# Fitting a helical minibinder to Csm2

The site on Csm2, a Cms protein of bacterial CRISPR systems, posed a problem of mixed chemistry. A binder had to cover a small alanine and neighboring tyrosines on a helical surface while accommodating the acidic, basic and polar groups around them.

Target sequence: MNNINVQEKVEKYQNDKRYAVTTTQLRLLLSNAIIIKNKIQVETRKGDEISVKLANEIKYLLVKHIYQCGREPKVKNFDKEFHISEKIKEIGNSAKKFNDFYRYLEEIVAYMKYYESDK

Starting minibinder, 78 residues: SREEIRELREIIRDAFNMVMKDKEKAKELVKLLRRRSGGINDPEFSRLLKELEEVIDTYPFEAMYDLADLNVILRKMQ

Structure prediction before any mutation:
Amino acid sequence: MNNINVQEKVEKYQNDKRYAVTTTQLRLLLSNAIIIKNKIQVETRKGDEISVKLANEIKYLLVKHIYQCGREPKVKNFDKEFHISEKIKEIGNSAKKFNDFYRYLEEIVAYMKYYESDK
Amino acid sequence: SREEIRELREIIRDAFNMVMKDKEKAKELVKLLRRRSGGINDPEFSRLLKELEEVIDTYPFEAMYDLADLNVILRKMQ
Repeated sequence: MNNINVQEKVEKYQNDKRYAVTTTQLRLLLSNAIIIKNKIQVETRKGDEISVKLANEIKYLLVKHIYQCGREPKVKNFDKEFHISEKIKEIGNSAKKFNDFYRYLEEIVAYMKYYESDK
Repeated sequence: SREEIRELREIIRDAFNMVMKDKEKAKELVKLLRRRSGGINDPEFSRLLKELEEVIDTYPFEAMYDLADLNVILRKMQ
């Protein structure tokens, strides 16, 4: 994904504070995602296919995120704006797709964290 | 001084915007941040600035997180 496009999208998204999620509200998503990233990084495998156990953990990541979307309107709006659920569904059992998703999420959060710090 | 802190926050903003666009410029701005922050007497600021210097060349998202945390510390000093 083009880095300039993500930065501009986050800036526009953050302009309406009533609408914008905070990095604190995303903490569970981030915490769960980093655990999976670390497990994928140390997994012994051939090629790009992760284990069934790790693929199931990605499915649980999606379930937990959808649950938070139901509880918190700002998380739901963030999900729709940045297509988080859709991207998690697309990962399947691909280490590369999970790493791409994690970098995308990480980049969004970096810009959000900065804009929160600048207030 | 408030003016000194405002200047440091501007350097941080410029560095943040350059991390992904021009790494060499971002590195120069981090060196400038080091030179201009000698009056900041905060251990967490010192720790984060050191970490930022270690990661700026290799780990851009970690650098961006460090810049944001430094910005928070400076904002609280104003």

The binder met this surface with helices 1 and 4. Structures and outcomes were all computed, with each effect judged from a predicted interface and none measured. In each step, the mutations were made in the binder and compared with the running best.

## Step 1: positions 9 and 20

R to A at position 9 with M to G at position 20 seemed, in the prediction, to disfavor complex formation. On helix 1, R9 had formed a salt bridge with target D118, and M20 had grazed target N3. The variant could not be placed reliably, perhaps through loss of that bridge or glycine's weakening of the helix. The starting design stayed.

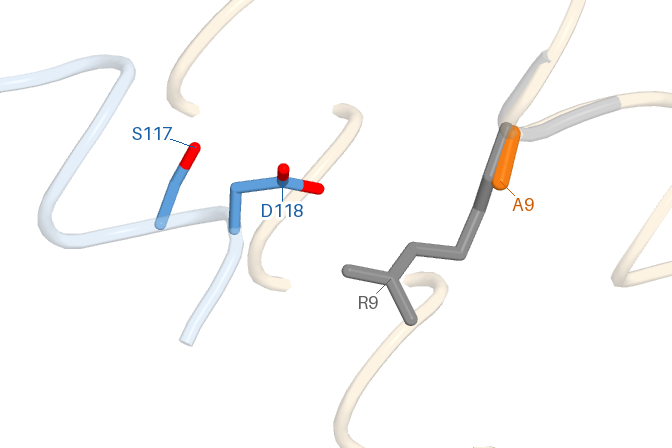
R to A at position 9, overlaid on the earlier pose near target S117 and D118, with the old side chain gray, the new one orange and target residues blue. Here and below, any dashes link polar atoms that lie close in one sampled model; the text goes by what most predictions agree on, which may be fewer bonds.

## Step 2: positions 20 and 61

M to L at position 20 with F to I at position 61 rendered the binder more potent in the model. L20 brushed target E107 and Y111 instead of N3, while I61, on helix 4, lay against target E106 and E107 as F61 had. Neither mutation could be credited alone, and both were carried forward.

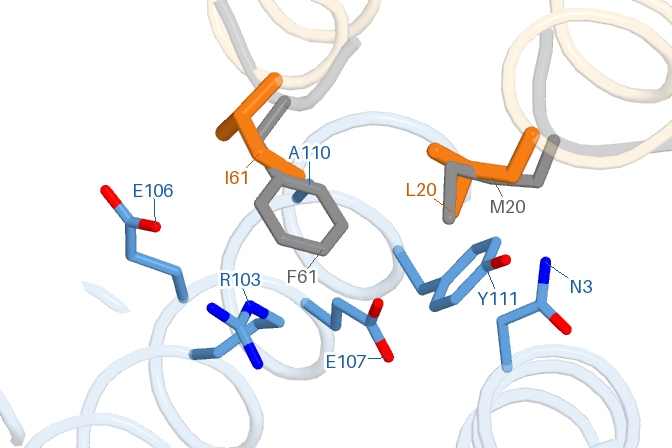
M to L at position 20 and F to I at position 61, with target N3, E106, E107 and Y111.

## Step 3: positions 9 and 68

The predicted outcome of R to Y at position 9 with A to E at position 68 was a large loss, with no dependable pose. Tyrosine could not replace the salt bridge to target D118, and glutamate may have crowded the spot where helix 4's A68 rested against target K113 and Y114. Both were dropped.

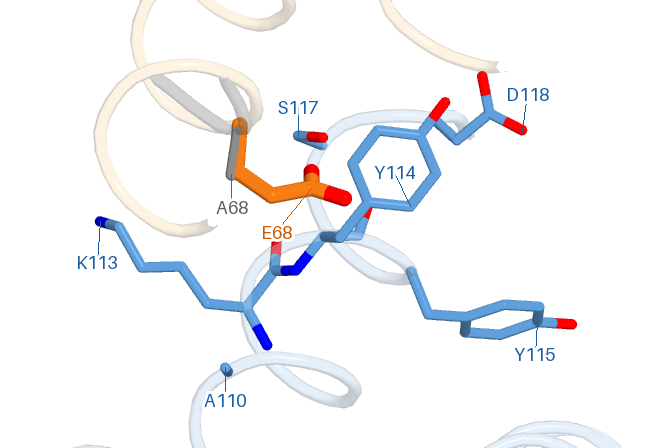
A to E at position 68, overlaid on the earlier pose near target K113 and Y114.

## Step 4: position 12

Per the model, I to M at position 12 probably left affinity about the same. Either side chain on helix 1 only skimmed target Y114, suggesting a peripheral position. Binder R75 lost its packing against target S117, and I12 stayed.

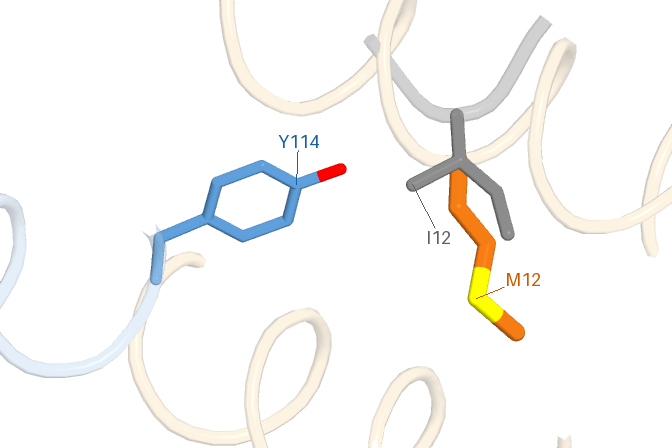
I to M at position 12, beside target Y114.

## Step 5: position 16

All told, the variant with F to L at position 16 was predicted to bind far more weakly. F16, on helix 1, had nestled against target Y111 and Y114. Leucine was also hydrophobic but gave no credible complex, suggesting that shape mattered here. It was discarded.

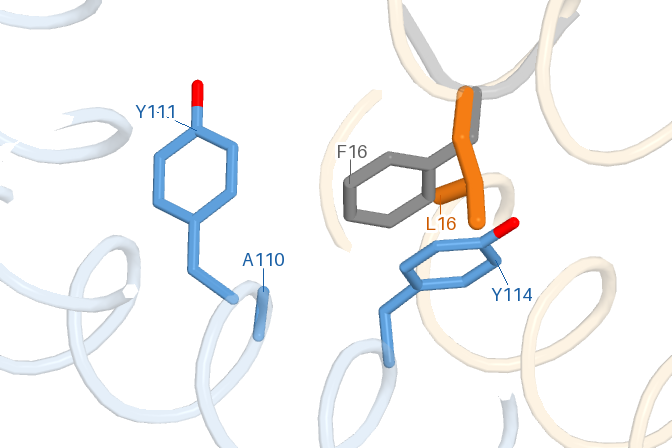
F to L at position 16, overlaid on the earlier pose near target Y111 and Y114.

## Step 6: position 16

Relative to the running best, F to V at position 16 seemed to favor the modelled complex. Valine kept contact with target Y111 and Y114, and binder L20 now packed against Y111, although R75 lost packing against target S117. A short side chain branched near the backbone may have seated helix 1 better than either phenylalanine or leucine. V16 was kept.

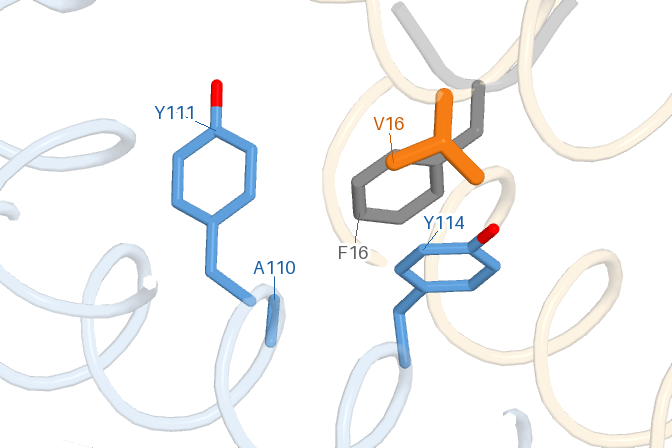
F to V at position 16, with target Y111 and Y114.

## Step 7: positions 20 and 68

L to F at position 20 with A to E at position 68 lowered predicted potency, and the binder docked differently. L20 had contacted target E107 and Y111, with a backbone hydrogen bond to N3, whereas F20 lay on V109, A110 and K113. E68 lost alanine's packing and only grazed target T23 and K113. Either larger side chain might have forced the move, and neither was kept.

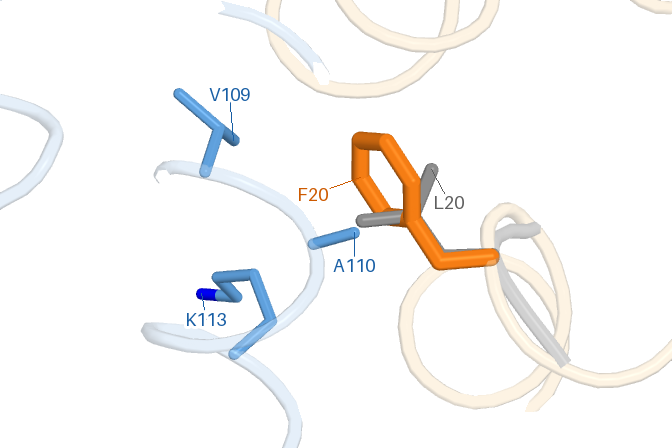
L to F at position 20, with the old binder overlaid on the new pose near target V109, A110 and K113.

## Step 8: position 65

For Y to F at position 65, the computed outcome was a large loss of engagement. Y65, on helix 4, had covered target A110 and K113. Removing only its hydroxyl left the pose uncertain, which those packing contacts did not explain. Y65 stayed.

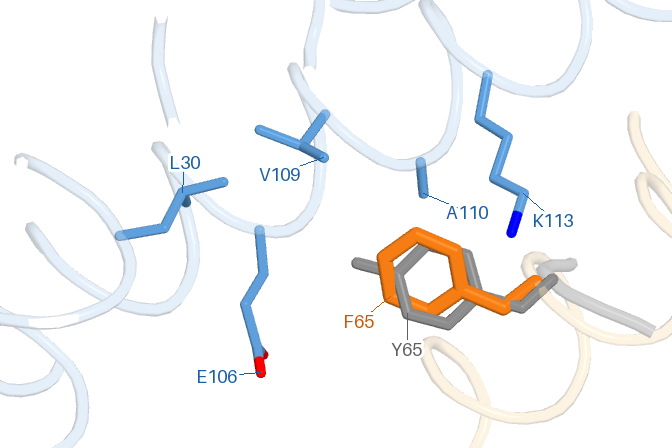
Y to F at position 65, near target A110 and K113.

## Step 9: position 64

Per the model, M to V at position 64 probably boosted affinity. Both residues packed from helix 4 against target A110 and Y111, but compact valine may have fitted with less flexibility to lose.

Nearby, binder R13 left target Y114 and took over the D118 salt bridge from R9, which now hydrogen-bonded to the backbone of target S117. Binder N71 lost a hydrogen bond to D118. V64 was carried forward.

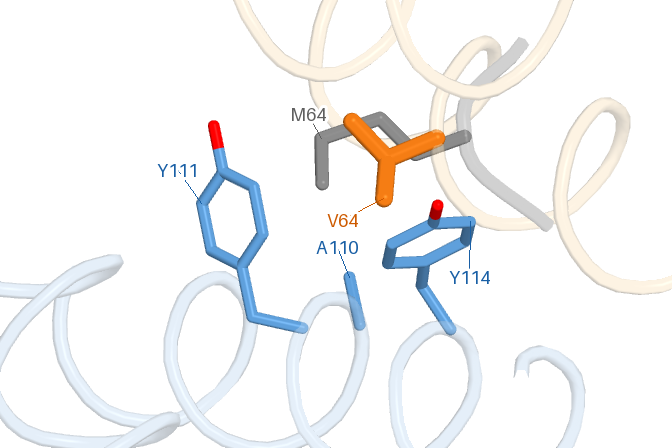
M to V at position 64, with target A110 and Y111.

## Step 10: positions 16 and 61

The variant with V to L at position 16 and I to A at position 61 was expected to bind far more weakly. No trustworthy pose emerged. Leucine may again have fitted target Y111 and Y114 poorly, while alanine offered less surface to E106 and E107. Both were rejected.

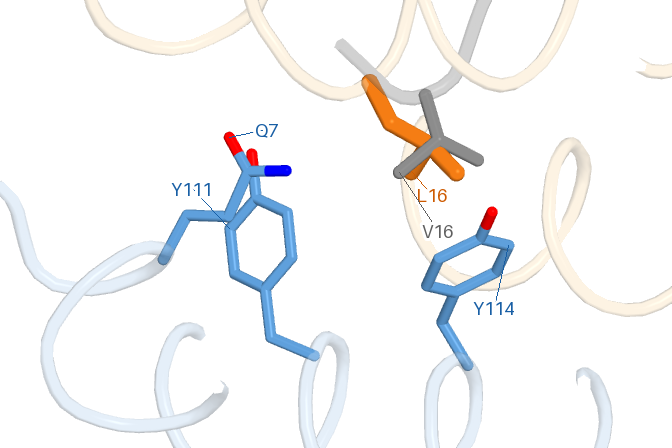
V to L at position 16, near target Y111 and Y114.

## Step 11: position 17

N to Q at position 17 appeared to disfavor the predicted complex. N17, on helix 1, had hydrogen-bonded to target Q7, which glutamine scarcely contacted. The extra methylene probably moved the amide out of position, and N17 was retained.

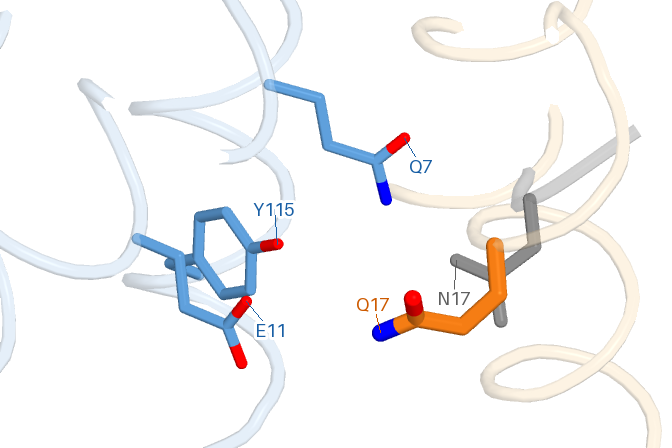
N to Q at position 17, with target Q7.

## Step 12: positions 9 and 13

R to M at position 9 with R to F at position 13 rendered the binder far less potent in the prediction, with no reliable placement. Neither hydrophobic side chain could supply R9's hydrogen bond to the target S117 backbone or R13's salt bridge to D118. Both helix 1 arginines stayed.

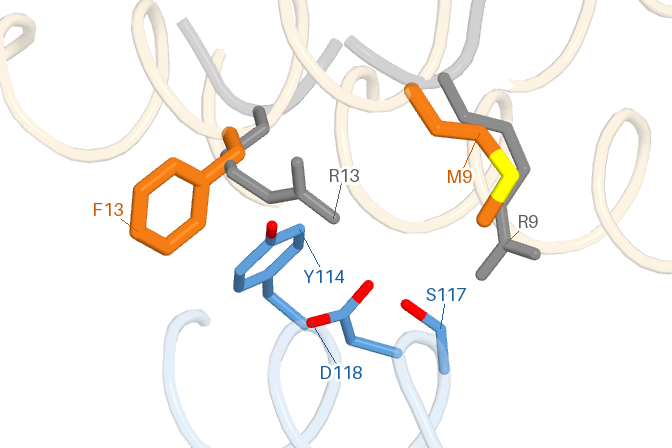
R to M at position 9 and R to F at position 13, near target Y114, S117 and D118.

## Step 13: positions 61 and 65

The modelled outcome of I to Y at position 61 with Y to W at position 65 was a loss. Y61 kept the packing against target E106 and E107 and added a hydrogen bond to E107, while W65 still covered V109, A110 and K113. The contacts did not explain the decline, though bulk may have contributed. Neither was adopted.

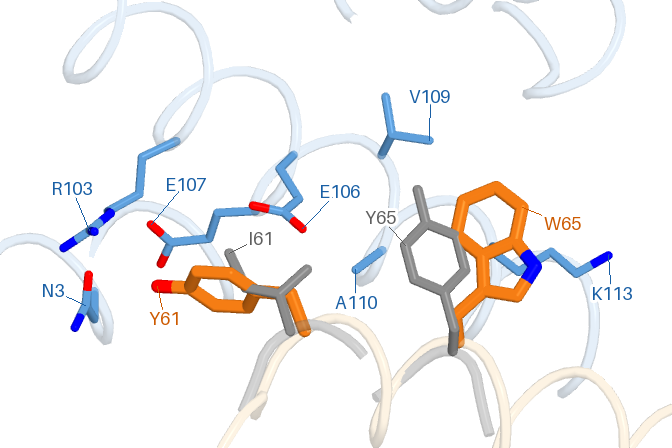
I to Y at position 61 and Y to W at position 65, with target E106, E107, V109, A110 and K113.

## Step 14: positions 62 and 65

Per the model, E to Q at position 62 with Y to F at position 65 probably raised affinity, and both were kept. E62, on helix 4, had sat near the like-charged target E106, whereas neutral Q62 made no persistent contact. F65 added E106 to the packing on V109, A110 and K113, and binder R13 regained target Y114.

Relief of repulsion was a plausible cause. Since F65 alone had fared badly in step 8, its effect seemed to depend on context, perhaps Q62 or V64.

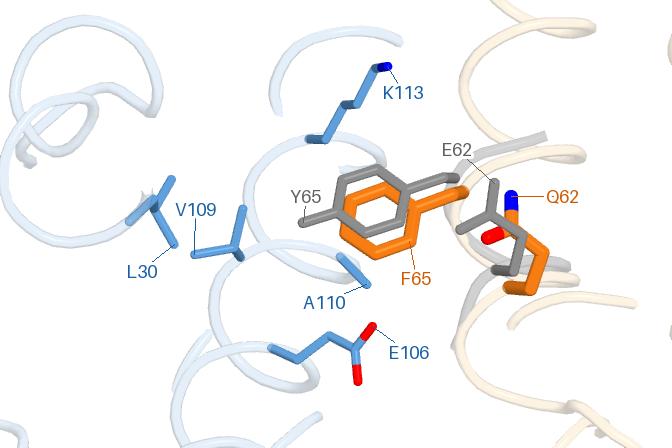
E to Q at position 62 and Y to F at position 65, with target E106, V109, A110 and K113.

## Step 15: position 71

Overall, the variant with N to L at position 71 was predicted to bind more weakly. N71, on helix 4, had hydrogen-bonded to the side chain and backbone of target S117. Leucine packed against Y114, S117 and D118, apparently a poor exchange for those bonds. Binder R9 also traded its S117 bond for a D118 salt bridge, and R13 and F65 lost packing on target Y114 and E106, respectively. N71 stayed.

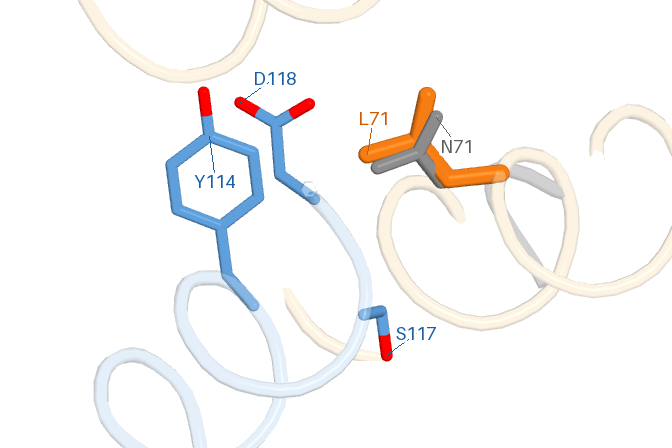
N to L at position 71, with target Y114, S117 and D118.

## Step 16: positions 61 and 64

Against the running best, I to F at position 61 with V to M at position 64 seemed to disfavor the computed complex strongly. The restored residues kept the same target partners, but binder F65 lost target E106, and the polar contacts of binder R9, N71 and R75 rearranged. Larger side chains may have shifted helix 4's seating, so I61 and V64 remained.

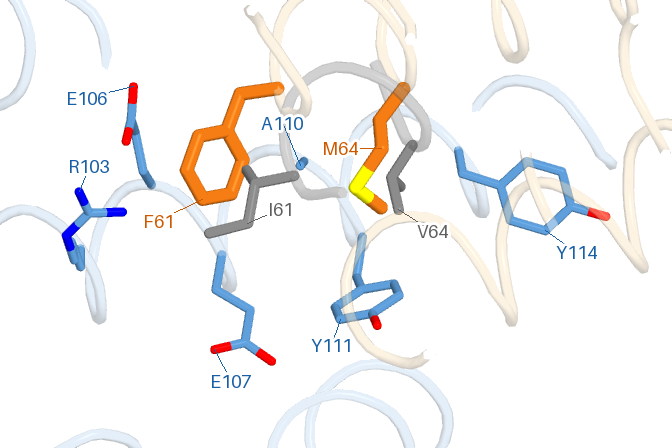
I to F at position 61 and V to M at position 64, with target E106, E107, A110 and Y111.

## Step 17: position 16

V to L at position 16 made the binder far less potent in the model. Valine's fit against target Y111 and Y114 gave way to an unresolved pose, suggesting that leucine alone could have accounted for step 10. V16 stayed.

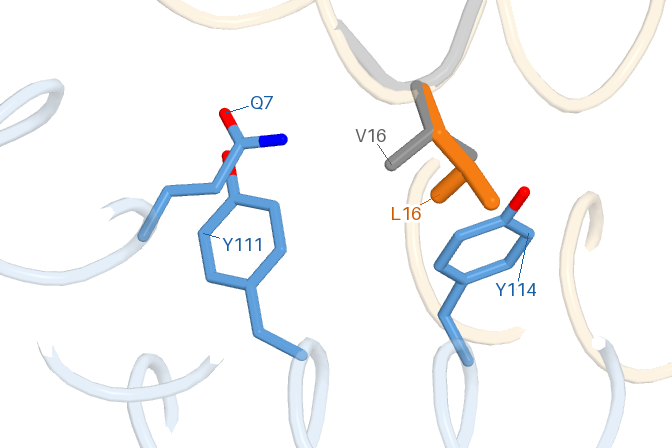
V to L at position 16, overlaid on the earlier pose near target Y111 and Y114.

## Step 18: positions 65 and 68

The predicted outcome of F to Q at position 65 with A to G at position 68 was a large loss. Of the ring's target partners, Q65 retained only A110. G68 gave up packing on target K113 and merely brushed Y114 and S117, while binder R13 lost Y114. Reduced nonpolar contact probably outweighed binder R75's new contact with target K119, and both mutations were dropped.

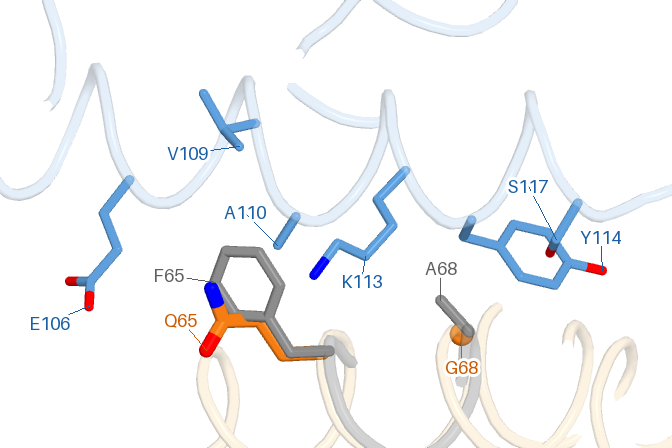
F to Q at position 65 and A to G at position 68, with target V109, A110, K113 and Y114.

## Step 19: positions 68 and 71

Per the model, A to L at position 68 with N to Y at position 71 probably lowered affinity sharply, leaving no convincing pose. Leucine may have been too large beside target K113 and Y114, and tyrosine was unlikely to reproduce asparagine's bonds to S117. Neither was kept.

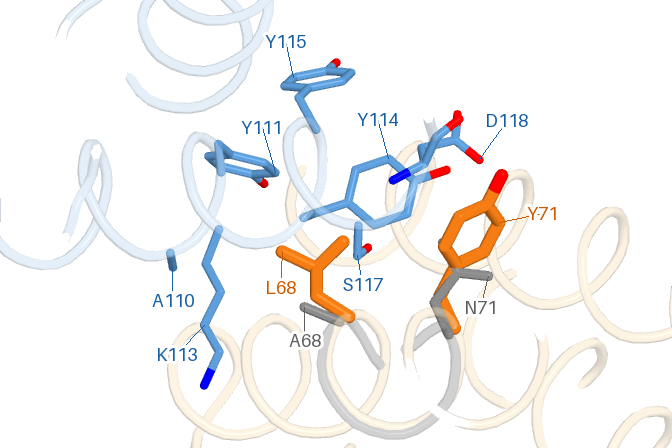
A to L at position 68 and N to Y at position 71, overlaid on the earlier pose near target K113, Y114 and S117.

## The resulting design

The overall best came from step 14 and carried V16, L20, I61, Q62, V64 and F65. It was predicted to bind far better than the start, with a confidently modelled interface.

Final sequence: SREEIRELREIIRDAVNMVLKDKEKAKELVKLLRRRSGGINDPEFSRLLKELEEVIDTYPIQAVFDLADLNVILRKMQ

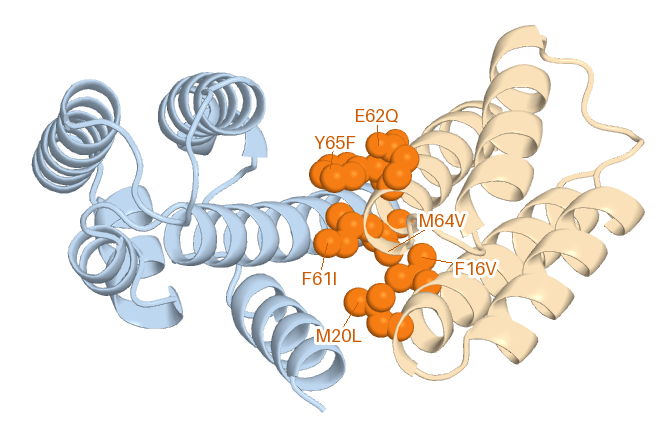
The final complex, with the target pale blue, the binder pale orange and side chains that differ from the start as orange spheres.

## What the predictions favored against Csm2

The predictions favored compact hydrophobic residues at the center: binder V16 against target Y111 and Y114, V64 against A110 and Y111, and A68 against K113 and Y114. Binder L20 on target Y111 and I61 on E106 and E107 flanked them, though their benefit was seen only jointly. An aromatic ring at position 65 covered target V109, A110 and K113, with phenylalanine favored alongside neutral Q62 and V64.

At the rim, the favored design kept polar side chains: binder N17 for target Q7, R13 for D118, and R9, N71 and R75 for S117. Binder D69 paired with target K113 and V72 rested on S117, but these, like R75, were never varied.

The clearest things to avoid were leucine at position 16 and replacing the asparagines at 17 or 71 with glutamine or leucine, respectively. Paired mutations also argued, less directly, against removing the helix 1 arginines, enlarging position 61, changing A68 or leaving a negative charge beside target E106.